Researcher: The target is 26S protease regulatory subunit 6A from Poales.

Target sequence: MEVDEKPTEDYNDIGGLEKQIQELVEAIVLPMTHKDRFQKLGIRPPKGVLLYGPPGTGKTLMARACAAQTNATFLKLAGPQLVQMFIGDGAKLVRDAFQLAKEKAPCIIFIDEIDAIGTKRFDGEVSGDREVQRTMLELLNQLDGFSSDERIKVIAATNRADILDPALMRSGRLDRKIEF

Starting binder: SHHSDEAEQEFYEFIMLQMKVYEVILFDLLENGDEVVGLSGEELIELIRKFFKLAKKNPEKLKEVREKLQKPFEEGDFEKIVKVLKEFIKKNQ

In silico complex, binder last:
Amino acid sequence: MEVDEKPTEDYNDIGGLEKQIQELVEAIVLPMTHKDRFQKLGIRPPKGVLLYGPPGTGKTLMARACAAQTNATFLKLAGPQLVQMFIGDGAKLVRDAFQLAKEKAPCIIFIDEIDAIGTKRFDGEVSGDREVQRTMLELLNQLDGFSSDERIKVIAATNRADILDPALMRSGRLDRKIEF
Amino acid sequence: SHHSDEAEQEFYEFIMLQMKVYEVILFDLLENGDEVVGLSGEELIELIRKFFKLAKKNPEKLKEVREKLQKPFEEGDFEKIVKVLKEFIKKNQ
């Protein structure tokens, strides 16, 4: 688990992000900064957002900007970190991250390279596949296990949306997708 | 290097300004419907997009714009925010 440092992407090459910014303000920023008004209006914002698209398009920086704009703690998880060789370590890290997010609310949990644990196909009996599956199941449980009232938002990022398990995008999970 | 850090910081600050403008304007549309200063919600979004397109071409002017927007942001003065955006567009188009 990492409390994060600034990204080093080449910002001269990144095109306009105006639509993505508007969508993140609607899905993340406004519901966190104006929670009481959203509750009064009966608007149910997404609990999580998937950012997908090529590398170097500003996905990580955008997630950090959401945290800064909402004055939220930014908790970063890297998908490759969650692919642990020791039994139970990945699932424990996921549980601990969501517990910390509850303690540090308002909080944005950013899951980079979520496809490392969330691919829709794990065939065969390679020793790491079962542990990755356990980590994925724990993530799904945690996504299901908090309400929109708890000022926790999840932002996940992938460069490979085509291989991502659709279970991650079911209602109440990463139910808004934003293309970069 | 220091140049890479400056470019990243400028891009980050530009994203933060965009998020703040959208937050205030979209919240006002949510509170008051689509009636704002004679502009529809679509016209407001287009105004914002035109402003930021020009602001990207004129990054040296962003400090002055942020200073002009600081009090309107703090007060939630939507009409003044729109006025600052329109004045910038007029000066720089």

Modeller: All structures and binding outcomes here are computed predictions, not assay results.

Researcher: Is the binder worse after M16F/F27Y?

Modeller: Yes, it is predicted to bind far worse. Binder M16 rests on target A65, A68 and Q69, and F27 on target L30, H34 and R37. The variant cannot be placed reliably, so contacts cannot single out either replacement.

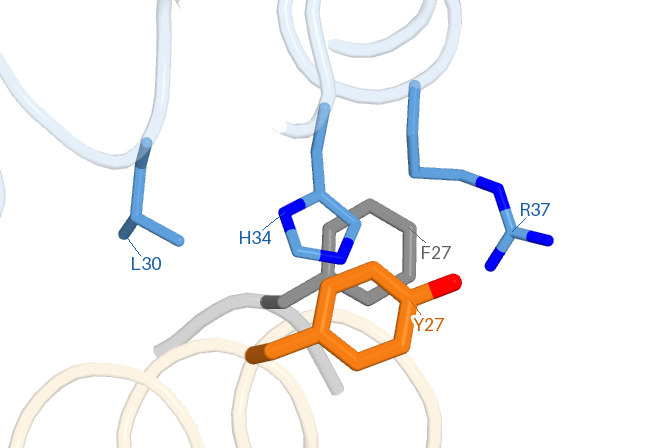
F27Y beside target L30, H34 and R37, with the old side chain gray, the new one orange and target residues blue. Here and below, any dashes link polar atoms that lie close in one sampled model; a bond that most other predictions lack is treated as absent in the text.

Researcher: With only M16R/Q18N changed, does binding stay the same?

Modeller: No, predicted binding falls sharply, and the pose is uncertain. Arginine may be too polar for M16's place over the target's alanines, while asparagine shortens a side chain that reaches target I21.

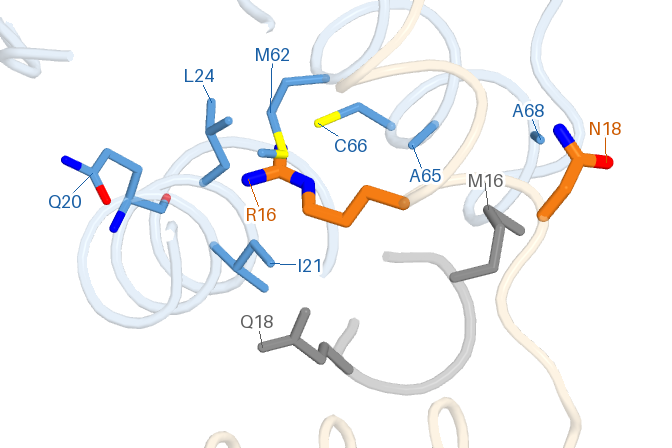
M16R/Q18N laid onto the earlier pose, near target I21, A65 and A68.

Researcher: How would you describe the impact of E8Y/F27I?

Modeller: Negligible, by prediction. Binder Y8 keeps target Y11 and adds L61, while the smaller I27 keeps target H34 and R37 but loses L30. Gain and loss may cancel. The starting design remains the current lead.

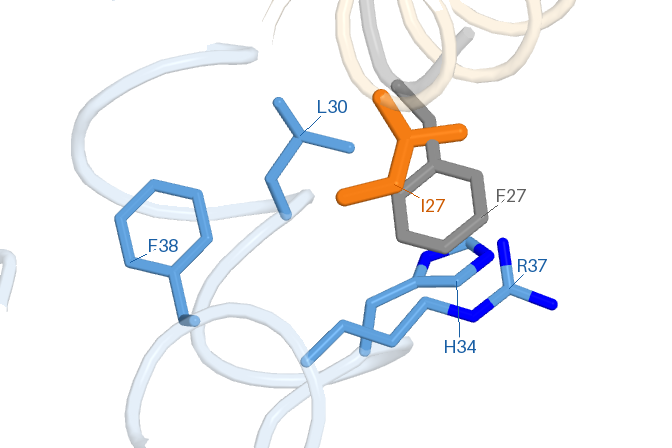
F27I beside target L30, H34, R37 and F38.

Researcher: Would M19R/I45Y tighten or loosen the grip?

Modeller: Loosen it greatly, the predictions say, leaving no dependable pose. Binder M19 nestles among target V25, M62, A65, C66 and Q69, a mostly nonpolar patch where burying a charge is probably costly. Tyrosine may also fit poorly where I45 meets target Q22.

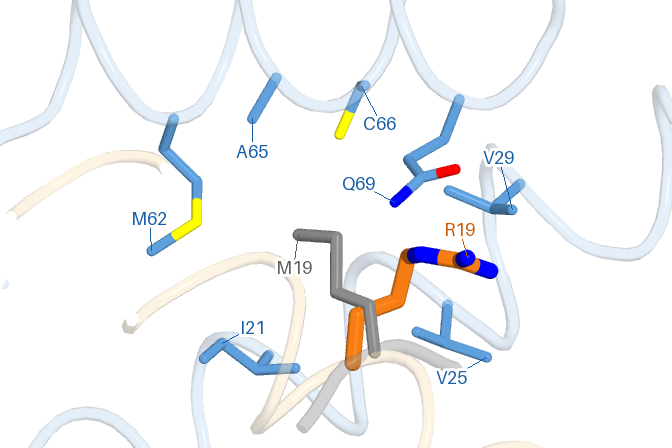
M19R among target V25, M62, A65, C66 and Q69.

Researcher: What is the expected effect of I15V/Y22V?

Modeller: It is expected to diminish binding. Binder V15 keeps target M62 but loses I21, and V22 keeps target V25 but loses I21 and Q22. The smaller side chains seem to cover this target helix less well.

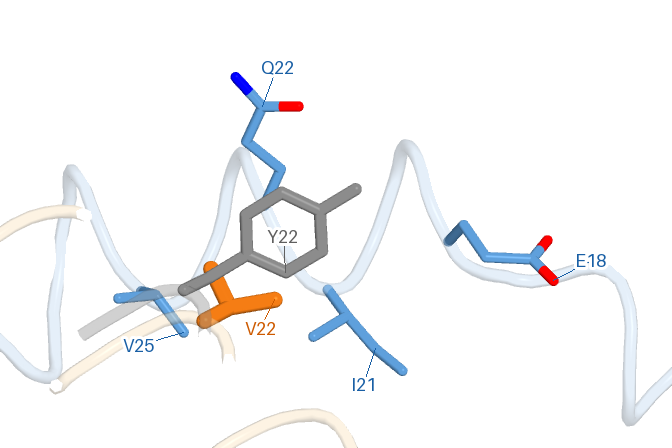
Y22V beside target E18, I21, Q22 and V25.

Researcher: Is the binder worse after Y12F/F27Y?

Modeller: No, it is predicted to bind better and becomes the current lead. Without the hydroxyl, binder F12 keeps target L61 and A65 and adds R64, perhaps suiting that largely nonpolar surface. Y27 holds target H34 and R37 but loses L30. Neither earns sole credit, though M16F now looks the likelier cause of the first trial's drop.

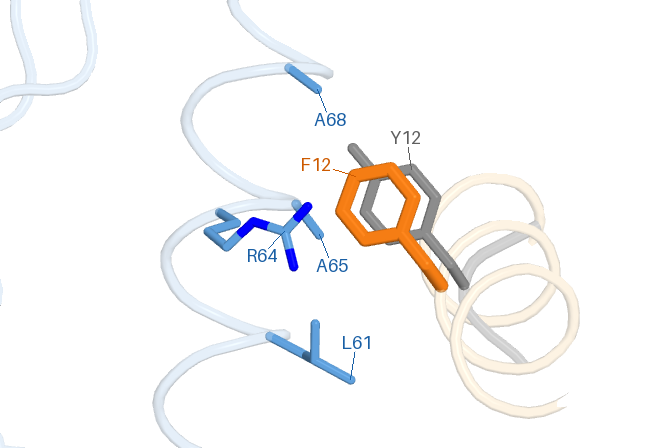
Y12F beside target L61, R64, A65 and A68.

Researcher: If I45V/G76Y is the only difference from the current lead, is binding unchanged?

Modeller: No, modelled binding decreases. On the binder's second helix, the shorter V45 only grazes target Q22. Loop residue Y76 gains a hydrogen bond to target H34, which apparently does not compensate.

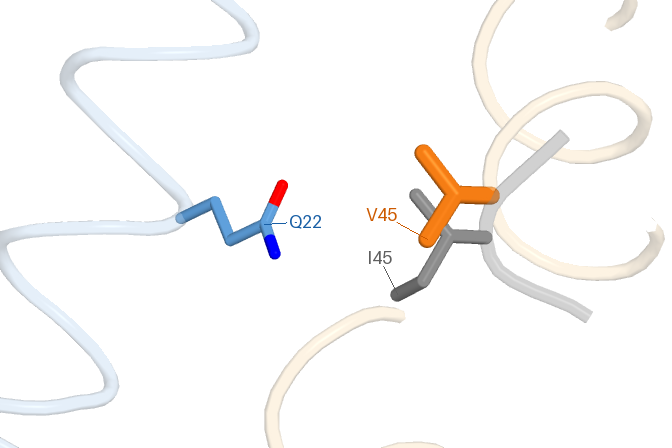
I45V beside target Q22.

Researcher: What impact does F11Q/G41R/K56R have?

Modeller: A positive one in the predictions, and all three replacements carry forward. Binder R41 forms a salt bridge with target E26, where glycine offers no steady contact. That may outweigh Q11 giving up target Y11, I14 and L17 and retaining only L61. Binder position 56 merely skims the target before and after.

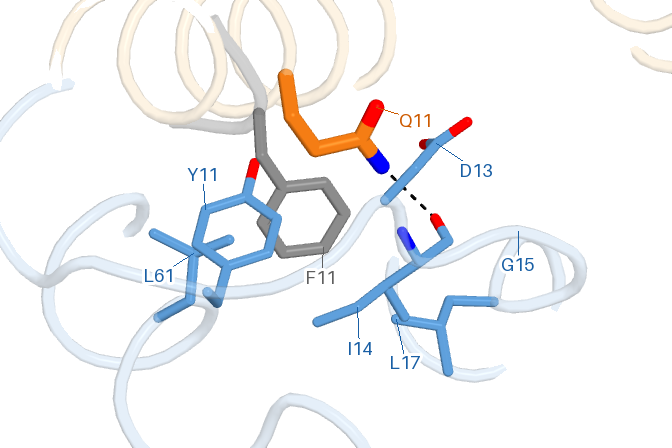
F11Q near target Y11, I14, L17 and L61.

Researcher: Does I15V/Y22R/Y27L tighten or loosen the hold?

Modeller: It loosens the predicted hold greatly. Binder R22 hydrogen-bonds to target Q22 but gives up the ring's packing against I21, Q22 and V25, a plausible cause. V15 still meets target I21 and L61 and adds M62, while L27 keeps the tyrosine's partners.

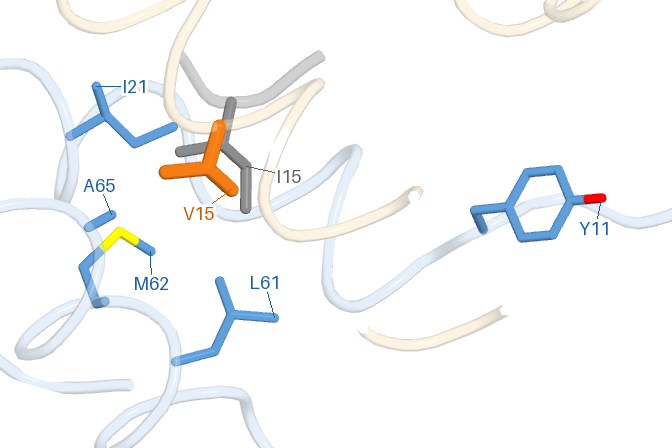
I15V beside target I21, L61 and M62.

Researcher: What should I expect from F12H/E31P?

Modeller: Expect much weaker binding. The more polar binder H12 leaves target L61, R64, A65 and A68 and only brushes E9 and D10. P31 touches target R37 without the salt bridge, and proline may distort the first helix. Binder I15, Y27 and L30 also lose contacts.

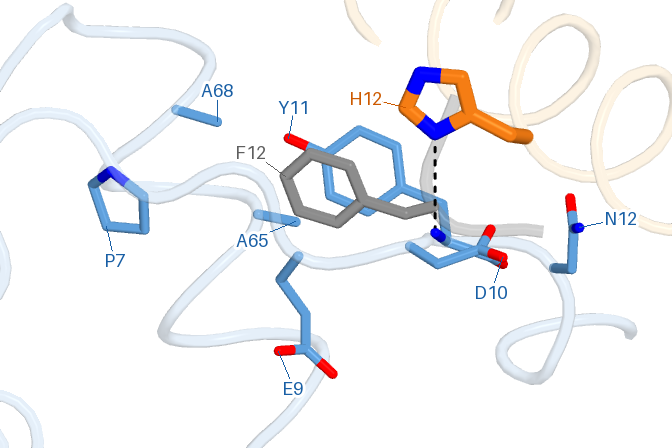
F12H near target E9, D10, A65 and A68.

Researcher: Does K20G/L30K/E31R make a worse binder?

Modeller: Yes, far worse by prediction. Binder R31 puts a positive charge beside target R37, probably turning attraction into repulsion, although Y27 gains a hydrogen bond there. K30 retains target F38 and I43 but loses L41. Position 20 hardly reaches target Q69 either way, but glycine may destabilize the binder's helix.

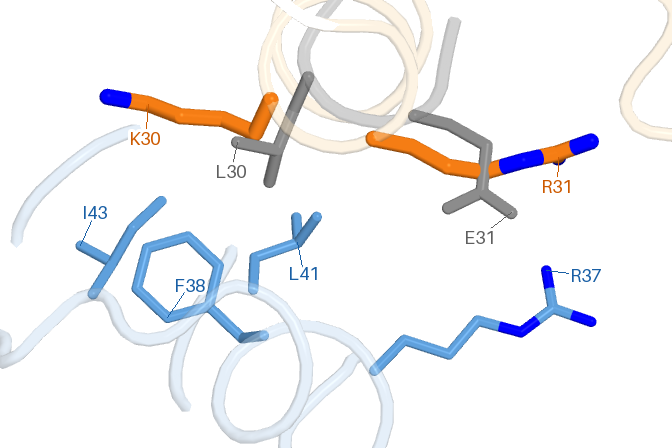
L30K/E31R beside target R37, F38, L41 and I43.

Researcher: Would binding remain the same with just S4H/I15W?

Modeller: Yes, computed binding is about the same, so the current lead stands. Binder position 4 has no lasting contact either way. W15 keeps target I21 and L61 and adds I14, L17 and M62; the contacts do not explain why this brings no gain.

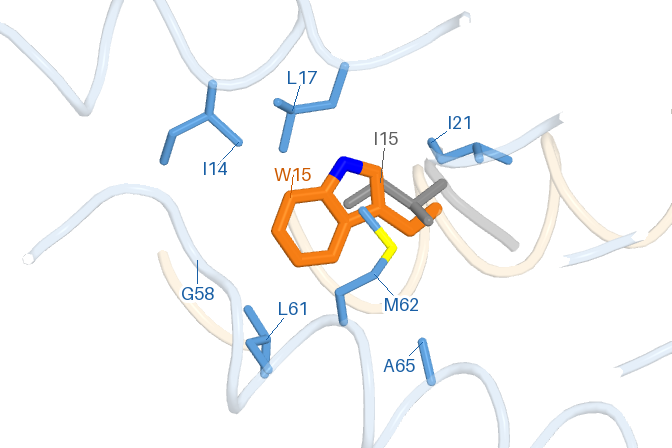
I15W among target I14, L17, I21, L61 and M62.

Researcher: How does M19F/L30N/R41E affect binding?

Modeller: Very negatively, the predictions suggest. Binder E41 loses the salt bridge to target E26, and polar N30 largely abandons target F38, L41 and I43. F19 reaches additional residues, target I21, L24 and V29, but may displace its neighbours: binder I15 loses target I21, and Y22 loses target V25.

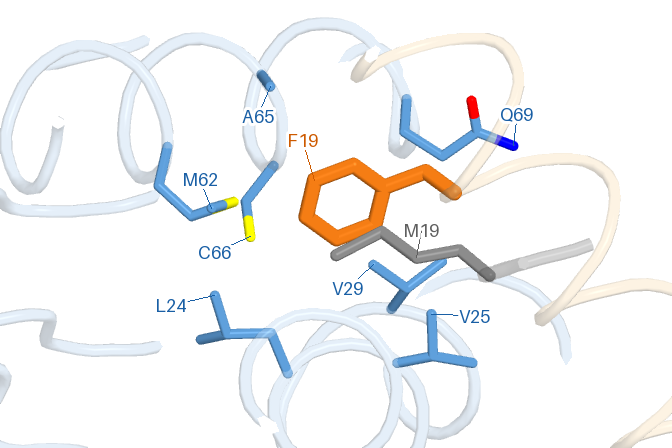
M19F among target L24, V25, V29, M62 and C66.

Researcher: Is the grip tighter or looser with M19I/E23Y/R56N?

Modeller: Looser, as modelled. Branched binder I19 no longer reaches target V25 and M62. Y23 lies against target V29, L30, T33 and H34, keeping the hydrogen bond to T33 but not to Q69. Either loss could matter, while position 56 stays peripheral. Elsewhere, binder L26 gains target V25, but I15 loses target I21 and Y27 loses target R37.

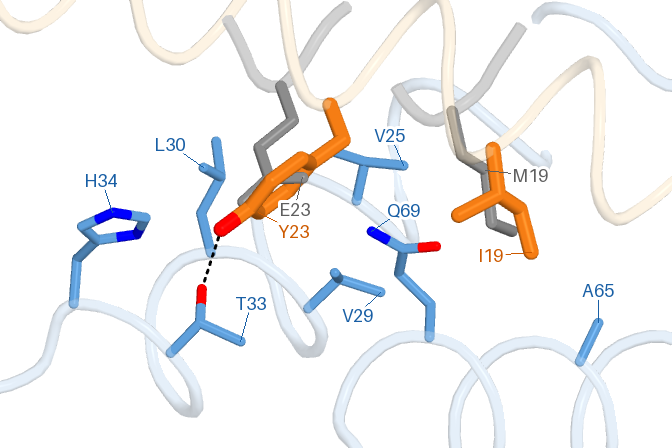
E23Y/M19I near target V25, V29, T33, H34 and Q69.

Researcher: Briefly, what is the expected effect of Y22H/E31Q?

Modeller: Essentially none is expected, and neither replacement is kept. Binder H22 preserves ring packing against target I21, Q22 and V25 and adds a hydrogen bond to E18. That may offset Q31 losing the salt bridge to target R37, and I15 losing target I21.

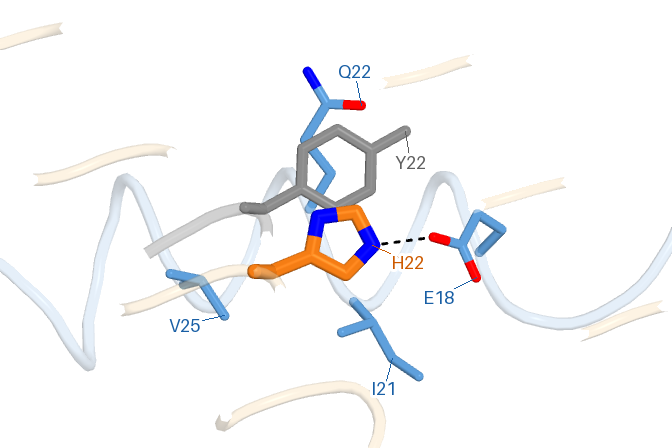
Y22H beside target E18, I21, Q22 and V25.

Researcher: Is the binder worse after L26F/R49N?

Modeller: No, it is predicted to bind better and becomes the current lead. The larger binder F26 keeps target E26 and extends to Q22. N49 settles against target E18, where arginine has no steady contact, and binder Y22 gains a hydrogen bond to target Q22. Fuller coverage of this target helix probably helps, though the replacements are not separated.

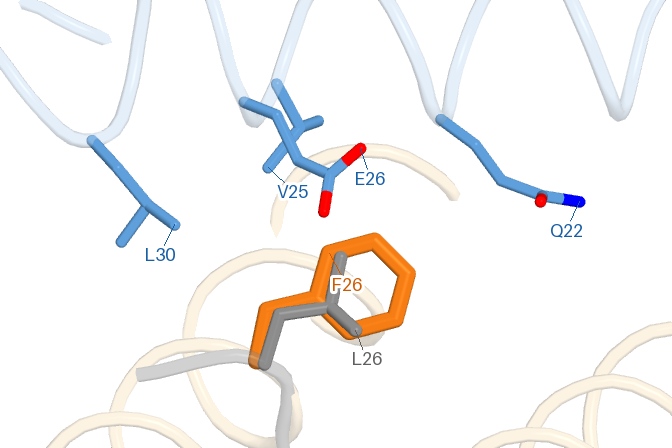
L26F beside target Q22, V25, E26 and L30.

Researcher: With S1H/A7R as the only difference, does binding stay the same?

Modeller: Yes, roughly, by prediction, so the current lead stays. Neither binder position engages the target steadily, before or after. A salt bridge between binder R56 and target E18, present in the current lead, disappears at little apparent cost.

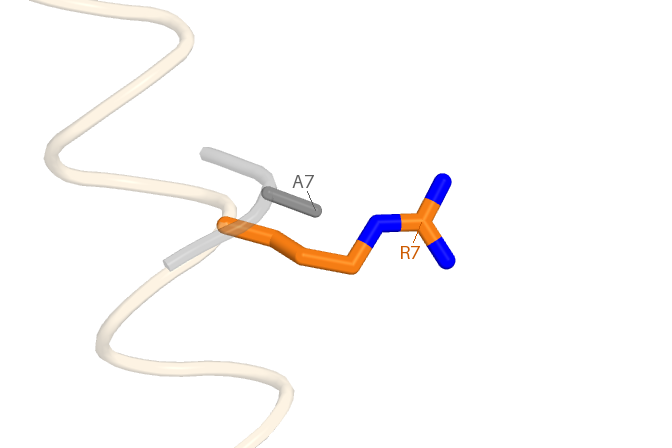
A7R, with no target residue close enough to draw.

Researcher: Which design is best overall?

Modeller: The one carrying F11Q/Y12F/L26F/F27Y/G41R/R49N/K56R. It is predicted to bind far better than the start, with a confidently modelled interface.

Final binder: SHHSDEAEQEQFEFIMLQMKVYEVIFYDLLENGDEVVGLSREELIELINKFFKLARKNPEKLKEVREKLQKPFEEGDFEKIVKVLKEFIKKNQ

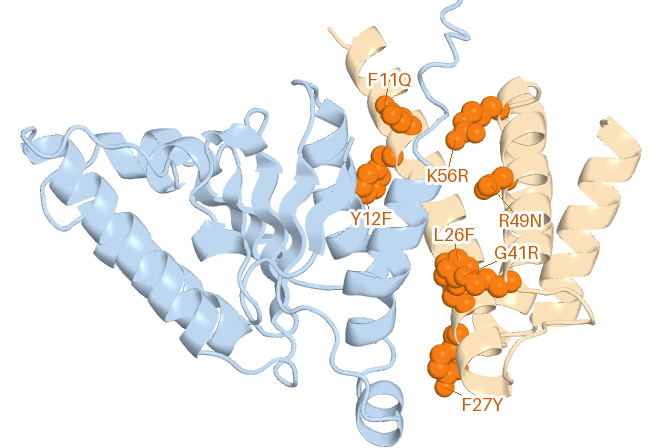
The final complex, with the target pale blue, the binder pale orange and side chains that differ from the start as orange spheres.

Researcher: What does this target want from a binder?

Modeller: The predictions favor a nonpolar face on the binder's first helix, with F12, I15, M16 and M19 covering target I21, V25 and the helix from L61 to Q69. Methionine looks preferable at 16 and 19, while 15 accepts tryptophan. They also favor rings at binder 22 and 26 near target Q22, E23 hydrogen-bonding to target T33 and Q69, and leucine at 30 against target F38 and L41. Binder 27 seems more tolerant.

Around that face, binder R41 pairs with target E26 and binder E31 with target R37, though the latter bridge appears dispensable alongside H22. Binder I45 and N49 meet target Q22 and E18.

Because replacements come in groups, the cautions are inferences: avoid positive charge at binder 16, 19, 30 and 31, negative charge at 41, histidine at 12, losing the ring at 22, shortening 45, and adding proline or glycine to the first helix.